Nanobody replacements against a YlxR family protein

An arginine on a loop of the target, flanked by histidine and leucine close by, gave this site a positive charge next to nonpolar stretches of strand and helix. The target was a YlxR family protein from Glycomyces, possibly a single domain of it, and the binder was a nanobody. All structures were modelled, and every verdict on binding came from a calculation on the predicted interface, not from an experiment.

Target sequence: MGSQRDAAVVRTCVGCRRRASASELLRVVVQRIEGSQNLLVPDPHRRLSGRGAHVHHDSNCLDQAVRKRAFTRALRIEGTVDVAAVRTLVESESAERPTPAHEKQVWTE

Starting nanobody: QVQLQESGGGLVQAGGSLRLSCAASGNLSDFYFLGWYRQAPGKEREFVAAIVYRDITVYADSVKGRFTISRDNAKNTVYLQMNSLKPEDTAVYYCASLDKGYWGQGTQVTVSS

A model of the two together, with the target as the first chain:
């Protein structure tokens, strides 16, 4: 029981709906930018205040969340949600993996 | 007290360029969201561009490809390079740190046809 007191906080990915350790998920918060437009702000170090939602660091989970309007429900907001910053972060993390075969992995002449 | 001060606005002909600056009195590395908004007379303020979490950049569709946001942490300054300006870019431009709730006073950009 002693070591289990250090168990990671569990959250639900709003995309795929599976539970995971909060450390495995990307926390996002909303920033109202104007009118009924909202910007989704990535919070990978969980430093931003306010209501958050969680999603895997995975384009598929992000796409599911967007398609299902899961961010508006989880964050209790109305209007549009701009996910560009979150998508950019998730895609940049994918770019740190081995390059797909169509792209050269070594650019040496 | 943290303050944001915009500069670099002015009158420019369509197709021209301007660079806006936003000087912060605090350390830029403490900001998760630094961005630019604009407001034309009689319209709601709208998002233009932001640097979010470290160096992720986000742009409104209307300015993508024409505007570039950047920052210089040593100078505590955020820049907005505006190229290929159009009359519809005419507005007061505001620098903001929305995760901390700070706004500048604004700088006028007027693009003549």

Numbering ran sequentially along each chain, without an antibody scheme. Each variant carried one replacement in the nanobody and was compared with the incumbent, the best design up to that point.

F33L replaced a CDR1 phenylalanine that rested on Leu39 in a target strand. Predicted binding was about the same, and the starting design remained the incumbent. Leucine kept that contact and added target Gln31, while the binder's Tyr32 lost its hydrogen bond to target Arg47. A smaller nonpolar side chain apparently served as well as the ring.

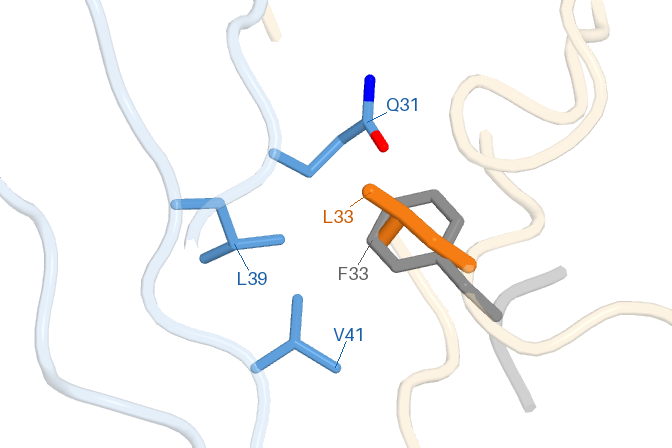
F33L is shown with target Gln31, Leu39 and Val41, the old side chain in gray, the new one in orange and target residues in blue. In every panel, a dashed line is a polar contact in that particular model; the text follows the consensus of the predictions, so the two can differ.

V52M lengthened a CDR2 valine that lay against target Pro42 and Ala85. The calculation had no real preference, so valine stayed. Methionine only grazed target Leu89. The binder's Tyr32 and Tyr53 lost hydrogen bonds while new packing appeared elsewhere, and these changes may have cancelled.

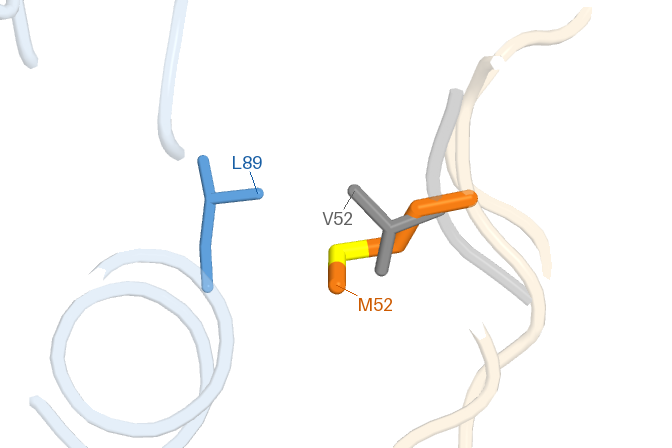
V52M is shown with target Leu89, the old binder overlaid on the new pose.

L98R put arginine in place of a CDR3 leucine that touched target Gln31. It was predicted to improve binding greatly, and the variant became the incumbent. Arginine hydrogen-bonded to Gln31 and to the backbone of target Val30 and Ser49. Its guanidinium group can donate in several directions, which probably let it link strand and loop as leucine could not. The pose also shifted. The binder's Phe33 moved from target Leu39 toward Leu48, and its Tyr32 traded the bond to target Arg47 for bonds to Asp43 and the His45 backbone.

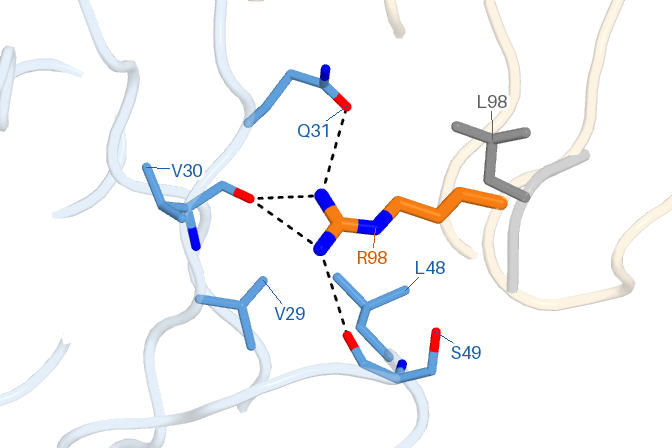
L98R is shown with target Val29, Val30, Gln31, Leu48 and Ser49, the old binder overlaid on the new pose.

R98F exchanged that arginine, with its bonds to target Val30, Gln31 and Ser49, for an aromatic ring. Predicted binding was much weaker. Phenylalanine merely leaned on Gln31, as leucine had, which suggested that nonpolar bulk could not substitute for hydrogen-bond donors here.

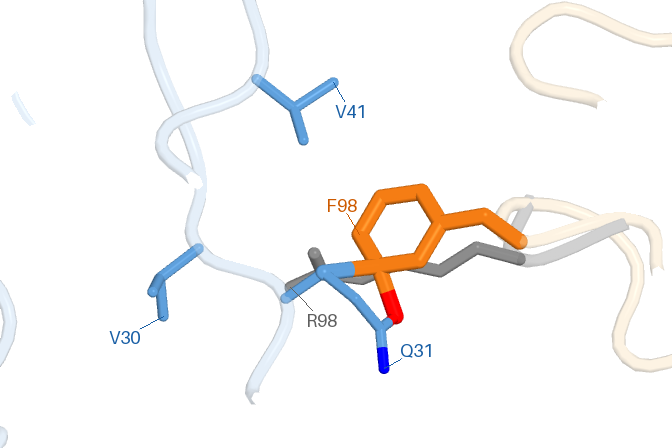
R98F is shown with target Val30, Gln31 and Val41, the old binder overlaid on the new pose.

Y53M removed a CDR2 tyrosine that lay across Pro44 and His45 of the target loop and Leu89 of the helix. The calculation strongly disfavored it. Methionine kept Pro44 and Leu89 and reached target Pro42, but left His45. A flat, rigid ring probably fitted between loop and helix better than a flexible chain.

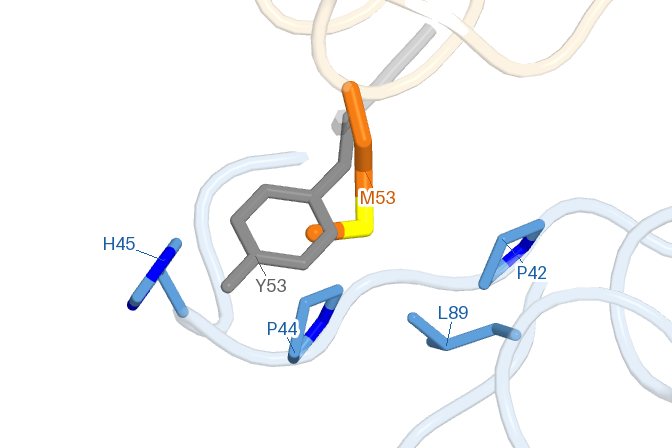
Y53M is shown with target Pro42, Pro44, His45 and Leu89.

R98K offered a different basic side chain where arginine bonded to target Gln31 and the Val30 and Ser49 backbone. This replacement was predicted to impair binding. Lysine held Val30 and Gln31 but missed Ser49. Charge alone was evidently insufficient, perhaps because a compact amine could not span strand and loop.

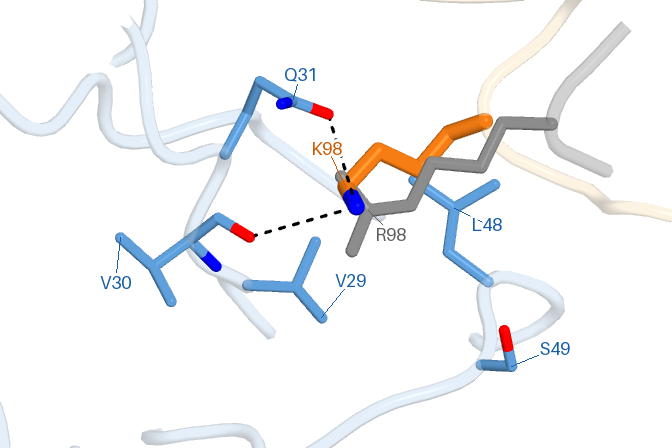
R98K is shown with target Val29, Val30, Gln31, Leu48 and Ser49.

F33V shortened the phenylalanine, which in the incumbent sat against target Val41 and Leu48. Predicted binding was weaker. Valine retained only Val41, the pose moved, and the binder's framework Tyr37 lost its hold on target Gln31. The rearrangement may have mattered more than the missing ring.

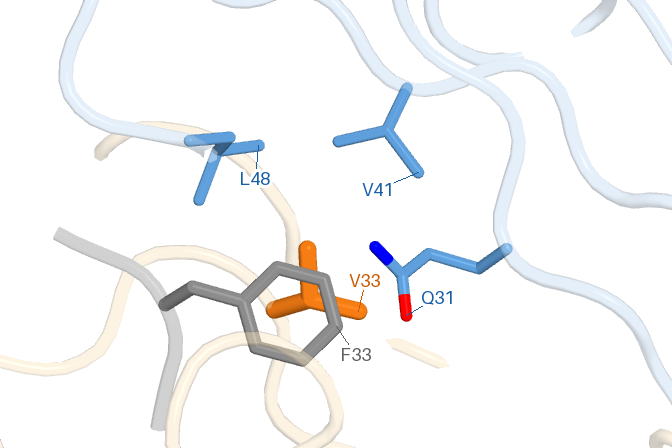
F33V is shown with target Gln31, Val41 and Leu48.

F33K brought a positive charge to the same spot beside target Val41 and Leu48. It was strongly disfavored by the calculation. No reliable pose emerged, so its contacts could not be read. A lysine among nonpolar groups, with the binder's Arg98 and target Arg47 in the vicinity, was plausibly costly.

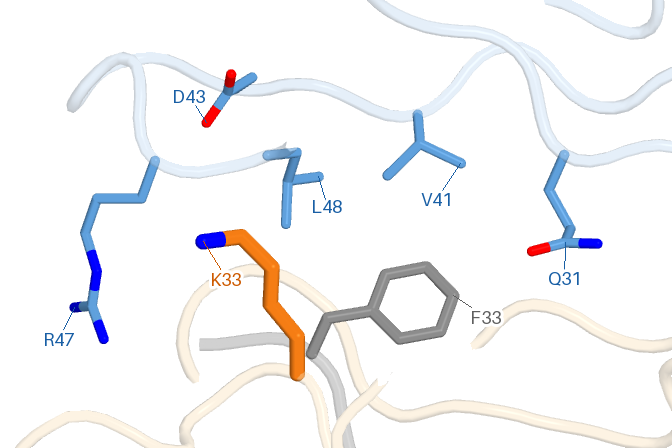
F33K is shown with target Gln31, Val41, Asp43, Arg47 and Leu48, the variant overlaid on the earlier design's pose.

V52W enlarged the CDR2 valine, now in contact with target Val41 and Pro42. Binding was predicted to be far weaker. Tryptophan kept both and added target Ala85, but the binder's framework Ala60 and Asp61 came away from target Ile33 and Gln37. The large ring may have disturbed the fit of the neighboring surface.

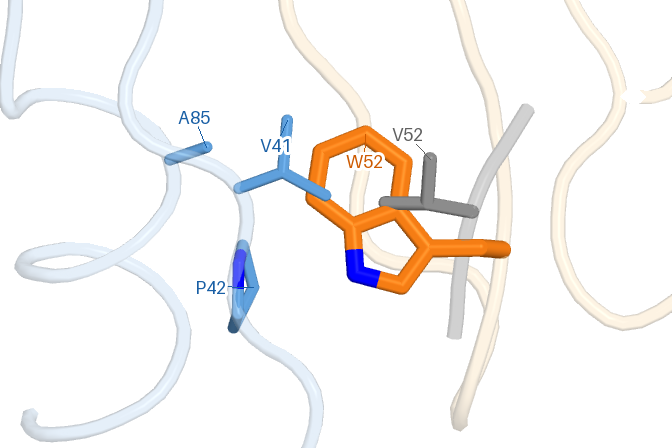
V52W is shown with target Val41, Pro42 and Ala85.

D99P replaced a CDR3 aspartate that formed a salt bridge with target Arg47. It was predicted to impair binding severely. Proline found no lasting contact, and the pose shifted. Besides removing the charge pair, it may have strained the backbone next to the binder's Arg98.

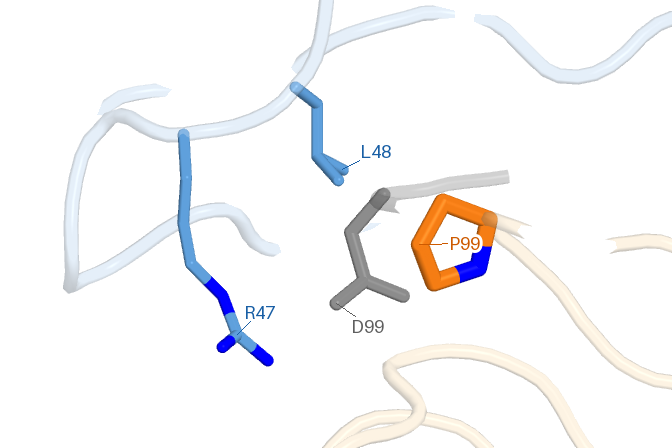
D99P is shown with target Arg47 and Leu48.

R98G stripped away the side chain that bonded to target Val30, Gln31 and Ser49. The calculation disfavored this by a wide margin. Glycine hardly reached Gln31 and the nanobody settled differently, consistent with arginine having anchored the pose.

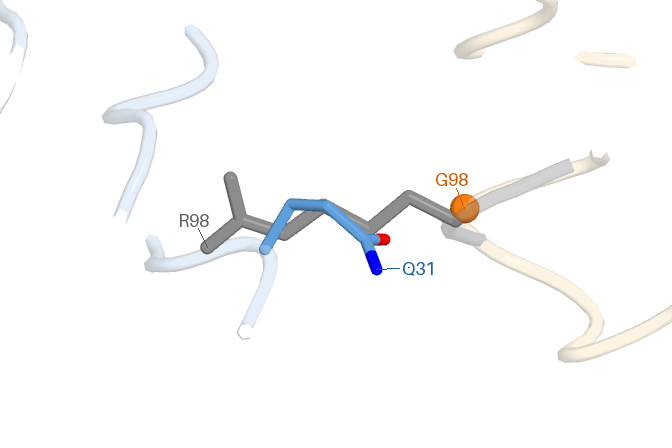
R98G is shown with target Gln31, the old binder overlaid on the new pose.

I56P altered a CDR2 isoleucine that covered Ala85, Thr88 and Leu89 on the target helix. Predicted binding weakened. Proline kept Ala85 and Thr88 but lost Leu89 as the pose moved. It was probably too short for this patch, and its constrained backbone may have added to the cost.

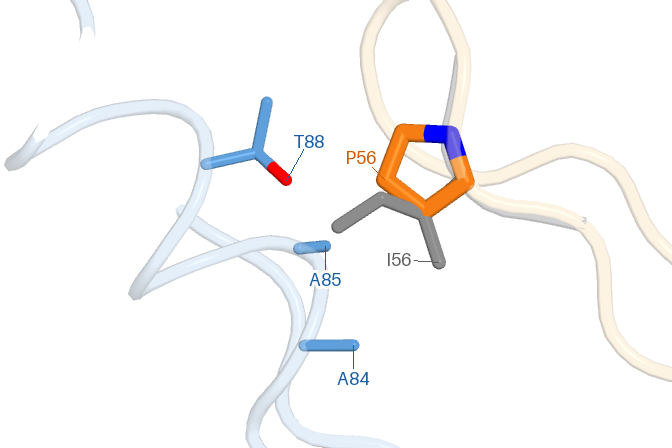
I56P is shown with target Ala84, Ala85 and Thr88, the old binder overlaid on the new pose.

V52F placed a phenyl ring where valine met target Val41 and Pro42. The calculation disfavored the variant. Like tryptophan, phenylalanine gained target Ala85 while the binder's Ala60 lost target Ile33. The penalty was milder with the smaller ring, suggesting limited room for rigid bulk.

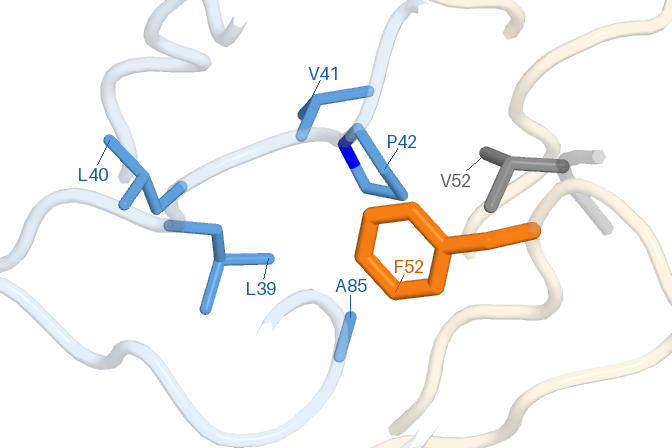
V52F is shown with target Leu39, Leu40, Val41, Pro42 and Ala85.

F33S substituted a small polar residue for the ring on target Val41 and Leu48. Predicted binding was essentially unchanged, and the incumbent stood. Serine only brushed Leu48, while the binder's Ile56 and Arg98 gained packing and other contacts lapsed. The ring thus appeared dispensable, though the contacts did not clearly explain why serine fared better than valine.

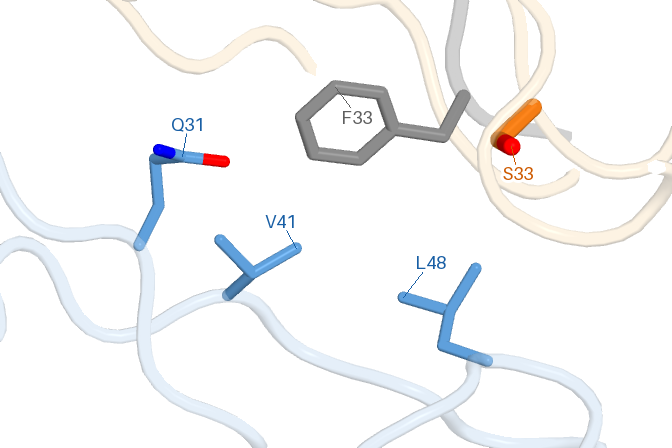
F33S is shown with target Gln31, Val41 and Leu48.

D99A removed the carboxylate paired with target Arg47. It was predicted to impair binding. Alanine made no persistent contact, the pose shifted, and the backbone of the binder's Asp30 also lost its bond to Arg47. Because alanine imposes little backbone strain, the missing salt bridge was the likely cause.

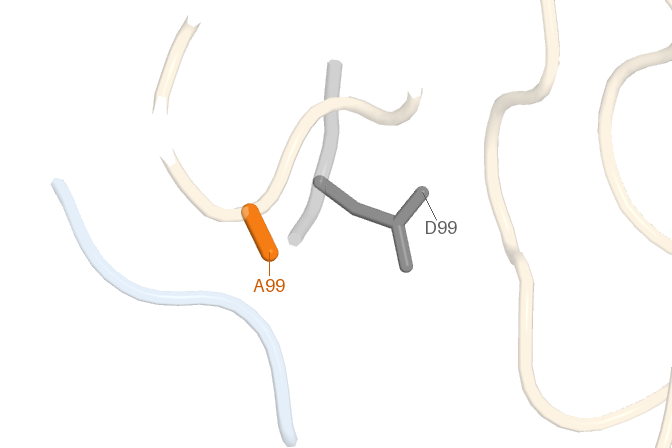
D99A is shown with the old binder overlaid on the new pose and no target residue near enough to draw.

F33H put a polar ring in place of the phenylalanine on target Val41 and Leu48. Predicted binding fell sharply. Histidine kept only Leu48, and the binder's Arg98 lost its hydrogen bond to target Gln31. Since serine was tolerated, polarity alone was an unlikely cause; a larger polar group may have interfered with the arginine.

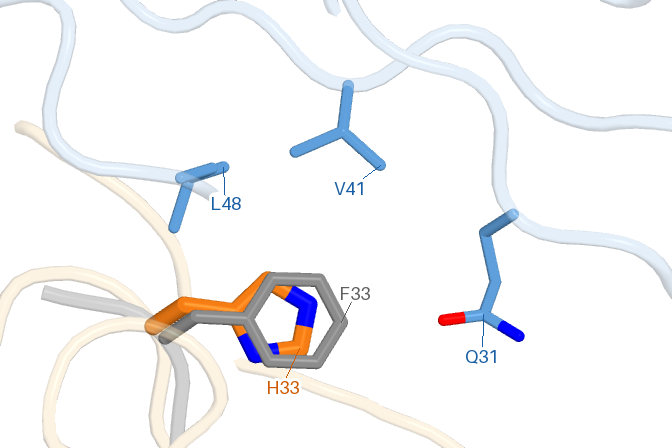
F33H is shown with target Gln31, Val41 and Leu48.

D99S swapped the aspartate facing target Arg47 for a neutral hydroxyl. This was disfavored by the calculation. Serine did not engage the target consistently, and the pose again moved. Together with alanine and proline, it pointed to a need for the negative charge.

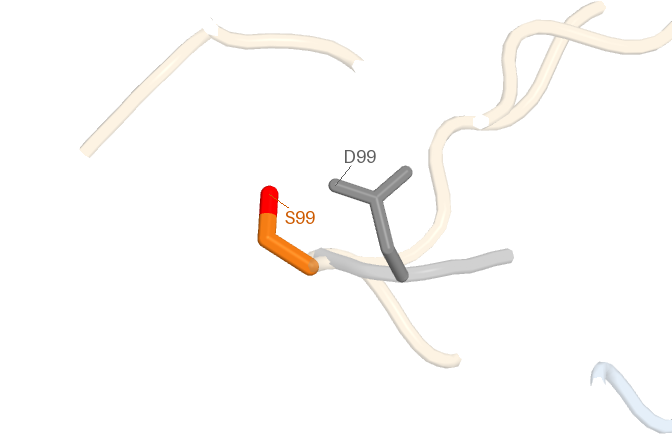
D99S is shown with the old binder overlaid on the new pose and no target residue near enough to draw.

Y32L replaced a CDR1 tyrosine that lay along target Asp43, Pro44, His45, Arg47 and Leu48, hydrogen-bonding to Asp43 and the His45 backbone. Predicted binding was much stronger, and this variant became the incumbent. Leucine touched only His45 and Arg47. Elsewhere, the binder's Arg98 gained packing on target Val29, and its Asp61 no longer sat near the like-charged target Asp82. That relief may have helped, but the contacts did not fully account for so large a gain. The result also cautioned against blaming earlier setbacks on the tyrosine's hydrogen bonds, which many of those variants had lost.

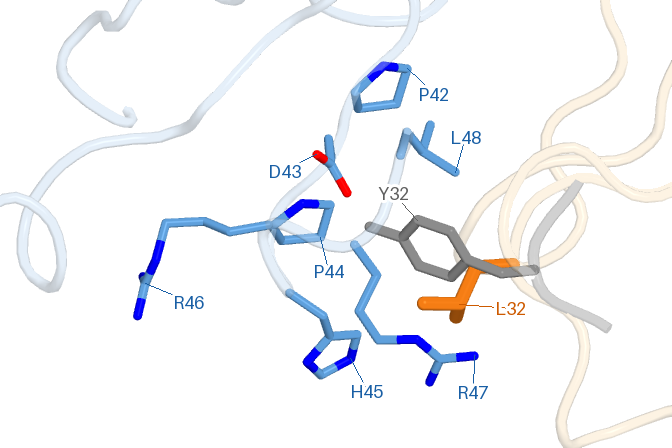
Y32L is shown with the target loop from Pro42 through Leu48.

R54Q neutralized a CDR2 arginine that rested on target Leu89 and formed a salt bridge with Glu96. The calculation strongly disfavored the replacement. Glutamine had no stable contact, the pose shifted, and the binder's Leu32 and Val52 lost packing on the target loop. Arginine's length and charge together probably secured this end of the helix.

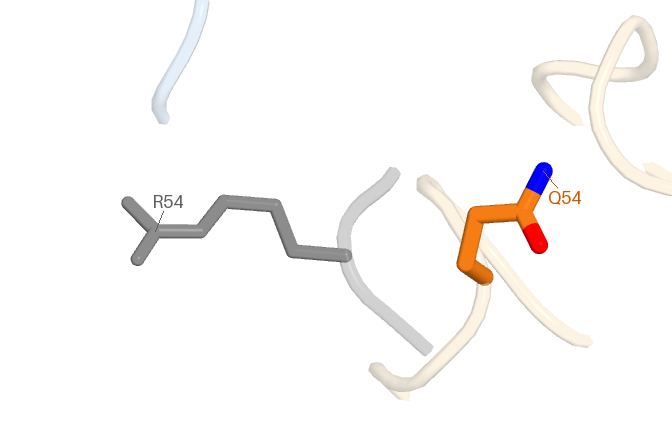
R54Q is shown with the old binder overlaid on the new pose and no target residue near enough to draw.

The best design overall carried L98R and Y32L. Its predicted binding was far stronger than that of the starting nanobody, and its interface was modelled with confidence.

Final nanobody: QVQLQESGGGLVQAGGSLRLSCAASGNLSDFLFLGWYRQAPGKEREFVAAIVYRDITVYADSVKGRFTISRDNAKNTVYLQMNSLKPEDTAVYYCASRDKGYWGQGTQVTVSS

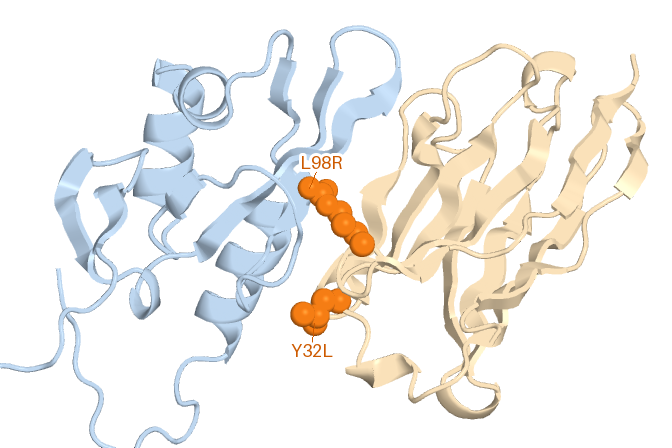
The whole final complex is shown with the target in pale blue, the binder in pale orange and the side chains that differ from the start as orange spheres.

The predictions favored a binder with arginine at position 98, donating hydrogen bonds to the backbone of target Val30 and Ser49. Lysine there fell short, and leucine, phenylalanine and glycine fell much further. They also favored complementary charges, with the binder's Asp99 facing target Arg47 and its Arg54 facing target Glu96. For packing, they preferred an aromatic ring at binder position 53 between loop and helix, isoleucine over proline at 56 on the helix, a modest nonpolar side chain at 52, and leucine over tyrosine at 32 beside target His45 and Arg47. Binder position 33 accepted phenylalanine or serine, and leucine in the starting design, but not valine, histidine or lysine. The changes to avoid, according to the calculation, were neutralizing either salt bridge, adding aromatic bulk at 52, and placing proline at 56 or 99.